# Mutating a minibinder against a bacterial sulfotransferase family protein

The target is a bacterial sulfotransferase family protein: MLKINRGKNKIFCIGRNKTGTTSLEQALKEFGYKLGNQKEAELLIKYYKDYNWKPIIRYCKKYEAFQDVPFSWPYTWLILHQHFPNAKFILTYREEEAWYKSLTSFHSKLFADGNRIPNKEDLQNAMYRYKGFMWEANRVNYKTPENDPYNKTLLITHYKRHNEDILHYFKGSQDFLALDISQPNSYHQLCEFLEKKPLHETFPHLNKTNS

The starting binder is: LEEKKKELREMVSEVLKEAEEFAKKHGIKSPEALDRAFEKLREALWEGDVELIKEIVEELRRE

In silico complex, binder last:
């Protein structure tokens, strides 16, 4: 009897990373949503890799708003919609060339001293969460050659397919919002979608540091 | 048309359950079968093709 109402207070941010998810998370926090725990969520990769959804769904029952890993990853949005059909879904997006540049610049700074796009060895040796986590995440998230883990054509292809599949799947849904955070009216679009009173005129200027 | 989207969602849930069971039985040793299943699922969702979804379920069960 309660299955149909599952997810009523859930907000899943399913856009790829580097699409303004930090600004969105801040807004959701200010509206009082119980945010997921980023470290806890990232450690769900072991279940994601094995197509073991139950621990991921159990994690979601503890919180209200979710973004980034593993919510930005392939097919997670589809799995979540089956388990939380009354949830709200937000796809953040940006132009694909800008996305690729933002992603590779960010990972270059974190894992390759800002001097080059990271290679397999850089990701295997990175001490994020645990040694090798970033290599594992690259492998499950992007289907690129091991000797070219940030292949531009493939990453942009996957990025566009992710967005297009989501847009098609949720077409016409009142529980779905596609959001370009860089647009002037994006904050008010979010507020209207969430039925929340605006607290600011626009998203915080954190958007400028992500572009 | 919206009623068919509800039916399609239920059948997607079945594919996801079969993919989980397949992964438990075979681990990551057969990633091509799961990759193919998800590519066909993507196609089925774009076309609204219920018969293709049934095919995915049968293929995963057969493996």
């Amino acid at each position: 009897m309660l299955k149909i109402n599952r997810g009523k207070n859930k907000i899943f941010c399913i856009g790829r990373n580097k699409t303004g998810t930090t600004s969105l998370e801040q807004a959701l926090k200010e509206f009082g949503y119980k945010l997921g725990n980023q470290k806890e969520a990232e450690l769900l990769i072991k279940y994601y890799k094995d197509y073991n959804w139950k621990p991921i769904i159990r994690y979601c029952k503890k919180y209200e708003a979710f973004q980034d890993v593993p919510f930005s990853w392939p097919y997670t949005w589809l799995i979540l919609h089956q388990h939380f059909p009354n949830a709200k879904f937000i796809l953040t997006y940006r132009e694909e060339e800008a996305w690729y540049k933002s992603l590779t610049s960010f990972h270059s700074k974190l894992f390759a001293d800002g001097n080059r796009i990271p290679n397999k060895e850089d990701l295997q040796n990175a001490m994020y969460r645990y040694k090798g986590f970033m290599w594992e995440a690259n492998r499950v998230n992007y289907k690129t050659p091991e000797n070219d883990p940030y292949n531009k054509t493939l990453l942009i292809t996957h990025y566009k397919r992710h967005n297009e599949d989501i847009l098609h799947y949720f077409k016409g849904s009142q529980d779905f919002l596609a959001l370009d955070i860089s647009q002037p009216n994006s904050y008010h679009q979010l507020c209207e979608f969430l039925e929340k009173k605006p607290l600011h005129e626009t998203f915080p200027h954190l958007n400028k540091t992500n572009s | 048309l919206e009623e068919k989207k509800k039916e399609l969602r239920e059948m997607v849930s079945e594919v996801l359950k079969e993919a989980e069971e397949f992964a438990k039985k075979h681990g990551i040793k057969s990633p091509e079968a799961l990759d193919r299943a998800f590519e066909k699922l993507r196609e089925a969702l774009w076309e609204g093709d219920v018969e293709l979804i049934k095919e995915i379920v049968e293929e995963l069960r057969r493996e």

All structures and effects on binding here are computed estimates, and none has been tested experimentally.

## Contacts along both binder helices

Step 1. Once Ser13Gln + Arg42Tyr is introduced, the predicted interaction with the target is severely undermined. Binder Ser13 only grazes target Gln82, but Arg42 on helix 2 forms a salt bridge with target Asp165 and lies against Arg161, despite their like charges. The variant has no reliable pose. Tyrosine cannot keep that salt bridge, which is a plausible cause, though Gln13 may contribute.

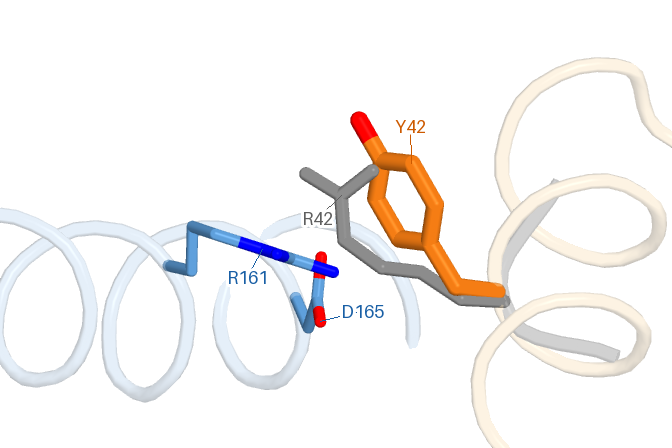
Arg42Tyr near target Arg161 and Asp165, with the variant overlaid on the earlier pose, the old side chain gray, the new one orange and target residues blue. Here and below, any dashes link polar atoms that lie close in one sampled model; the discussion ignores those that don't recur across predictions.

Step 2. The modelled interface for Leu34Lys + Phe38Leu + Trp46Phe is likely far worse than that of the running best. Binder Leu34 and Phe38 cover target Tyr51, with Phe38 also reaching Tyr75, while Trp46 rests on target Glu164 and His168 and hydrogen-bonds to Asp165. The mutations add charge to a hydrophobic contact, remove a ring and delete the indole NH. Any of these could explain why no convincing complex emerges.

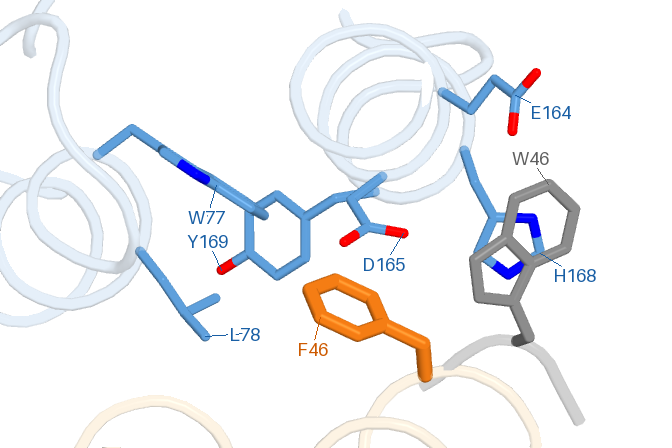
Trp46Phe among target residues including Glu164, Asp165 and His168.

Step 3. Carrying Glu20Ala, the binder is predicted to bind less well than the running best. Glu20 on helix 1 lies against target Trp53, and with alanine there the binder's placement becomes uncertain. Glutamate's methylenes can cover part of an aromatic ring, so the lost reach may matter as much as the lost charge.

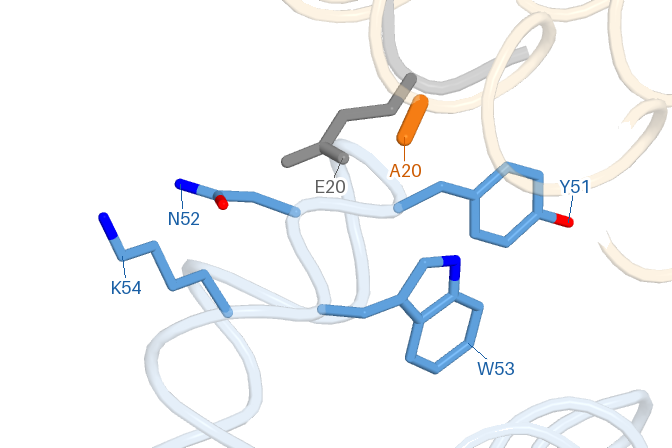
Glu20Ala beside target Tyr51, Asn52, Trp53 and Lys54.

Step 4. With Leu34Lys + Phe38Tyr + Trp46Tyr, predicted affinity worsens sharply. Binder positions 38 and 46 both stay aromatic, yet there is again no dependable pose from which to read new contacts. Lys34, replacing the leucine against target Tyr51, is shared with step 2 and is therefore a suspect, but both variants also give up Trp46.

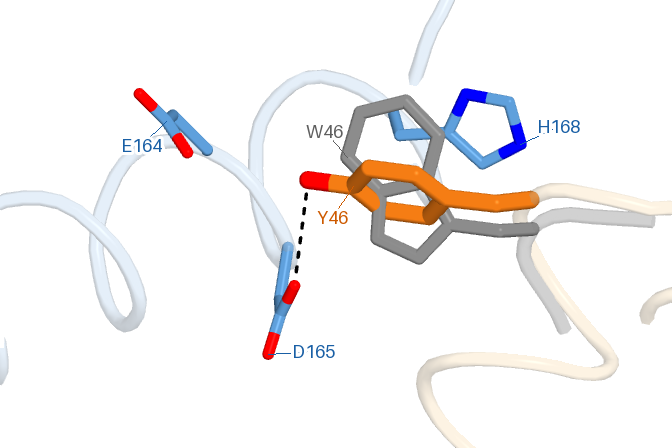
Trp46Tyr near target Glu164, Asp165 and His168.

Step 5. Leu16Trp + Asp35Gln greatly weakens predicted binding. Binder Leu16 nestles against target Leu78 and Ile79, and Asp35 pairs with target Lys143. The model cannot place this variant with confidence. A bulky indole may crowd a site that fits leucine, and neutral glutamine forfeits the salt bridge, but the two effects cannot be separated.

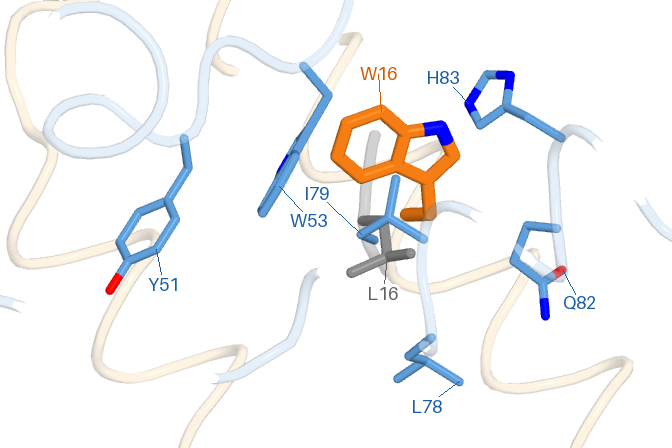
Leu16Trp and its target surroundings, including Leu78, Ile79 and Gln82.

Step 6. Once Glu10Asp + Glu20Ser + Asp35Gly is in place, the computed interaction is badly undermined, leaving no trustworthy pose. Binder Glu10 has no lasting contact to lose. Ser20, like the earlier alanine, is probably too short to cover target Trp53, while Gly35 removes the partner of target Lys143 and may loosen helix 2. The starting design remains the running best.

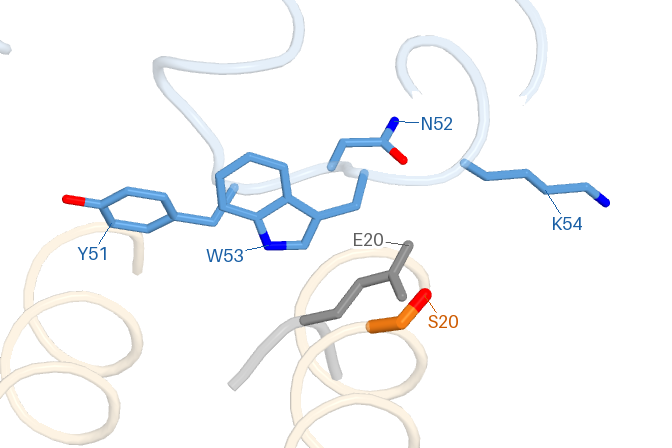
Glu20Ser beside target Tyr51, Asn52, Trp53 and Lys54.

## The target surface from Asp50 to Lys54

Step 7. The modelled interface for Glu10His + Ala23Arg is likely better than that of the running best, so both mutations carry forward. Binder Ala23 touches target Tyr51, whereas the longer Arg23 lies along target Asn52 and hydrogen-bonds to it. Position 10 stays clear of the target either way, making arginine the likelier contributor, though it is not tested alone.

Other contacts shift too. Binder Leu16 picks up target Gln82, and Glu20 trades target Trp53 for a salt bridge with Lys54. Binder Asp35 loses its salt bridge to target Lys143, and Leu45 its backbone hydrogen bond to target His168.

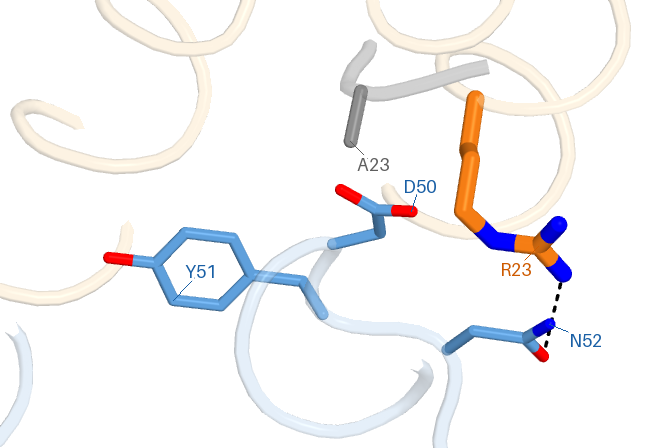
Ala23Arg next to target Asp50, Tyr51 and Asn52.

Step 8. Carrying Phe38Tyr, the binder improves on the running best in predicted binding and takes its place. Binder Phe38 sits among target Tyr51, Trp53 and Tyr75. Tyrosine keeps the packing with both target tyrosines and now hydrogen-bonds to Trp53, so the added hydroxyl seems to find a polar partner within an aromatic patch. Binder Glu20 loses its salt bridge to target Lys54, but a like-charge approach between binder Lys24 and Lys54 disappears as well.

The same mutation appears in step 4, which suggests that its companions caused that loss, although the background differs.

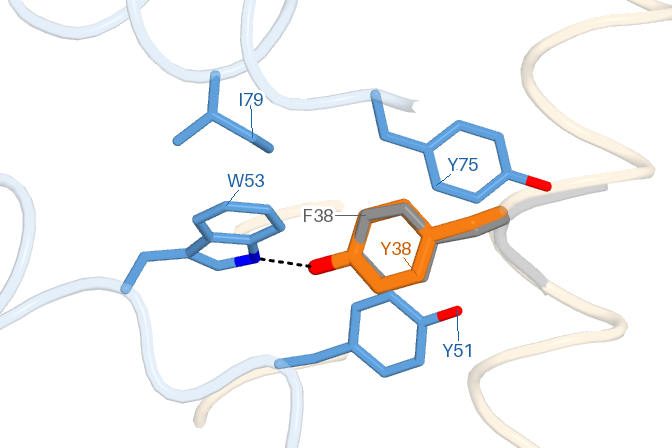
Phe38Tyr among target Tyr51, Trp53, Tyr75 and Ile79.

## The Leu78 patch and the interface edges

Step 9. With Val12Ile + Pro31Leu, predicted affinity is roughly maintained. Binder Ile12 touches the same target residues as valine, Leu78 and Gln82. On helix 2, Pro31 only brushes target Lys49 and Tyr51, while Leu31 settles against Asp50. That extra contact brings no clear benefit, and the pair is not kept.

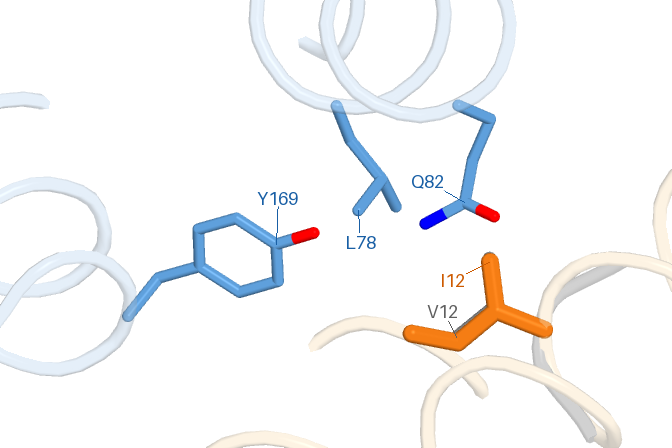
Val12Ile near target Leu78, Gln82 and Tyr169.

Step 10. Arg23Gln + Pro31Glu strongly weakens predicted binding. Binder Arg23 rests on target Asn52 in the running best, and the shorter, neutral glutamine may not reproduce that contact. Glu31 also brings negative charge to a position near target Asp50. Repulsion is a reasonable guess, but the pose is too uncertain to confirm it.

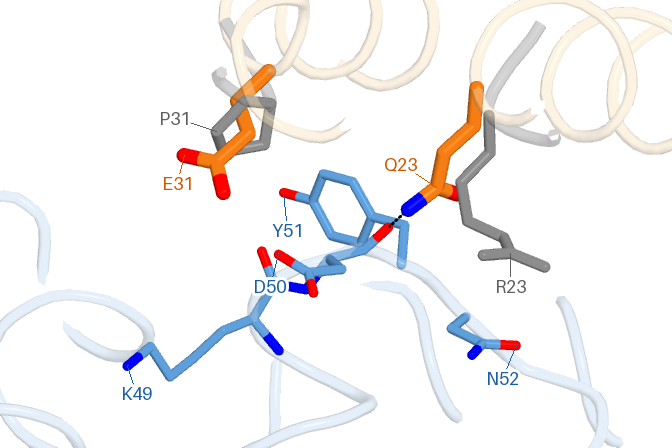
Arg23Gln + Pro31Glu beside target Lys49, Asp50, Tyr51 and Asn52.

Step 11. Once Val12Leu + Arg42Gln is made, the expected interaction is heavily undermined, and no clear binding mode remains. Leucine branches differently from valine and might fit poorly against target Leu78 and Gln82. Glutamine removes binder Arg42's salt bridge to target Asp165. Together with step 1, this hints that the charge pair matters despite nearby target Arg161, although neither step changes Arg42 alone.

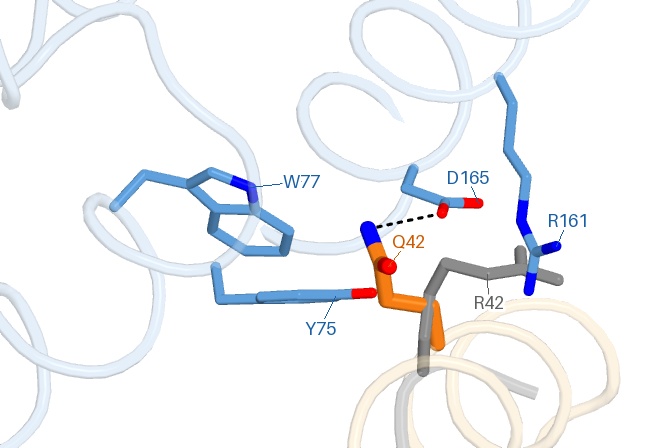
Arg42Gln near target Tyr75, Trp77, Arg161 and Asp165.

## Around target Tyr51 and its neighbors

Step 12. The computed interface for Arg23Gly + Asp35Ile is likely much worse than that of the running best. Binder Asp35 by now touches target Tyr51 and hydrogen-bonds to it, a bond that isoleucine's side chain cannot make. Glycine removes the side chain lying on target Asn52 and may destabilize helix 1. With no credible pose for the variant, either mutation could be responsible.

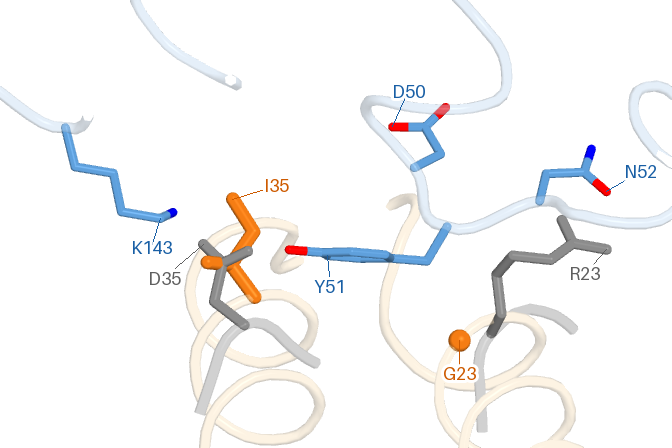
Asp35Ile + Arg23Gly overlaid on the earlier pose, with target Asp50, Tyr51, Asn52 and Lys143.

Step 13. Carrying Leu34Phe + Tyr38Phe + Leu41Met, the binder falls far below the running best in predicted binding. Binder Phe34 still meets target Tyr51, and Met41 still meets target Leu78. Phe38, however, loses the hydrogen bond to target Trp53 and the packing with Tyr51, touching Tyr75 and Ile79 instead.

Elsewhere, binder Arg9 gains a hydrogen bond to target His81, Ile28 reaches target Asp50, and Trp46 swaps its backbone hydrogen bond with target His168 for a bond to Asp165. Undoing step 8 probably accounts for part of the loss, but the contacts do not fully explain its size.

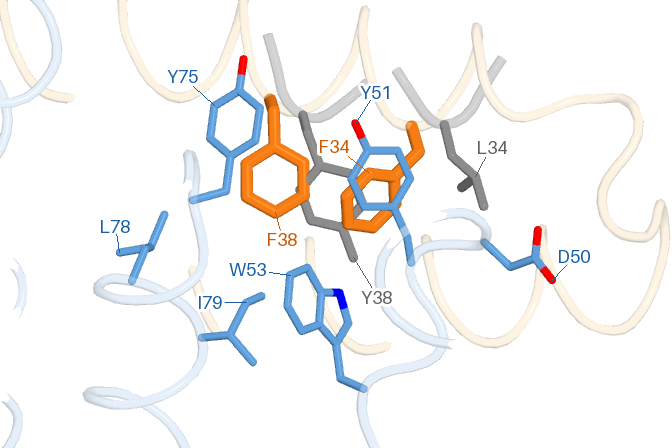
Tyr38Phe + Leu34Phe among target residues including Tyr51, Trp53, Tyr75 and Ile79.

Step 14. With Leu34Arg + Leu41Phe, predicted affinity drops steeply and the docking becomes unreliable. The binder's leucines at 34 and 41 contact target Tyr51 and Leu78, respectively. Arginine puts charge into the first contact, and phenylalanine puts a rigid ring into the second. Lysine, phenylalanine and arginine at 34 all accompany large losses, suggesting a preference for a compact hydrophobic residue, though other mutations are always present.

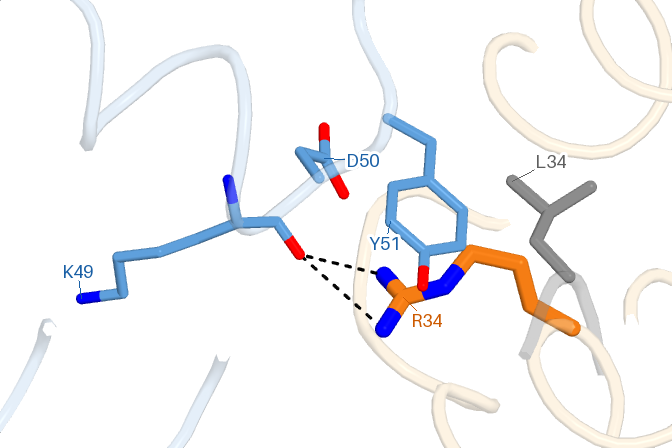
Leu34Arg beside target Lys49, Asp50 and Tyr51.

Step 15. Val12Ile + Ile28Lys + Pro31Leu strengthens predicted binding and becomes the running best. Binder Ile28 has no steady target contact, but Lys28 lies against target Asp50 and forms a salt bridge with it. Leu31 also touches Asp50, Ile12 adds target Tyr169 to Leu78 and Gln82, and binder Leu45 regains its backbone hydrogen bond to target His168.

Step 9 has the same mutations except Ile28Lys and is about neutral, so lysine makes the difference in this background, probably by complementing Asp50's charge. Whether it needs the other two is untested.

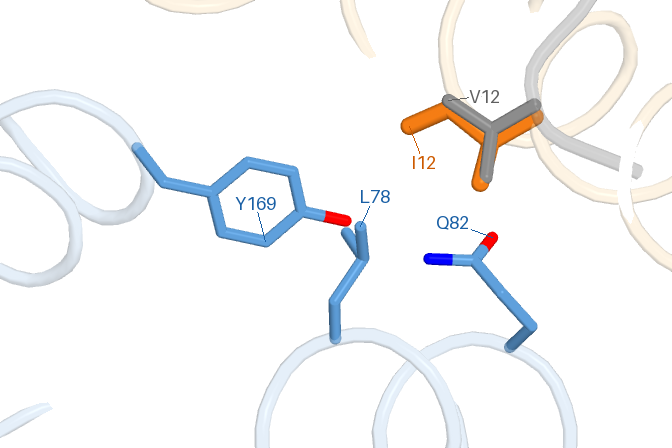
Val12Ile with target Leu78, Gln82 and Tyr169.

## The whole interface

The best design overall carries Glu10His + Val12Ile + Ala23Arg + Ile28Lys + Pro31Leu + Phe38Tyr. It has a confidently modelled interface and is predicted to bind far better than the starting binder.

Its sequence is: LEEKKKELRHMISEVLKEAEEFRKKHGKKSLEALDRAYEKLREALWEGDVELIKEIVEELRRE

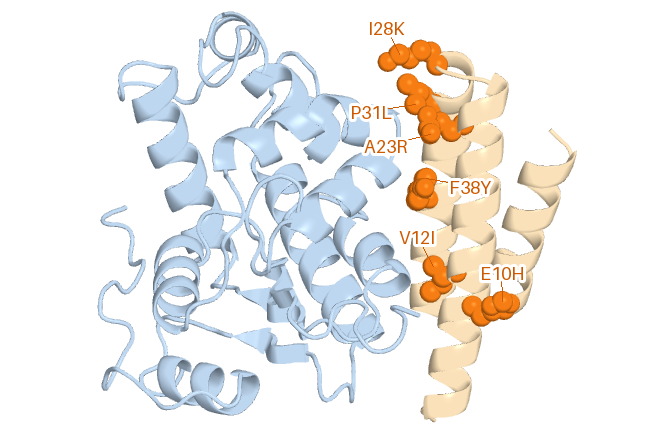
The final complex, with the target pale blue, the binder pale orange and the side chains that differ from the start shown as orange spheres.

The predictions favor a hydrophobic center with well-matched polar partners around it. The clearest preferences are binder Tyr38, which packs with target Tyr51 and Tyr75 while hydrogen-bonding to Trp53, and a positive charge at binder position 28 facing target Asp50. A long hydrogen-bond donor at 23, such as arginine, appears to suit target Asn52.

They also favor keeping medium-sized aliphatic residues at binder positions 12, 16, 41 and 45 over the target's Leu78 and Ile79 patch, with Leu34 and a hydrogen-bonding Asp35 against target Tyr51. Binder Arg42 and Trp46 cover the target helix bearing Asp165 and His168, and the unmutated Glu39 pairs with target Arg161.

The predictions argue against shortening binder Glu20, at least in the starting design. They also disfavor charge or extra bulk at 34, large rings at 16 or 41, an acid at 31, glycine at 23 or 35, and replacing Arg42 or Trp46. These cautions are less certain, because each rests on mutations made in combination.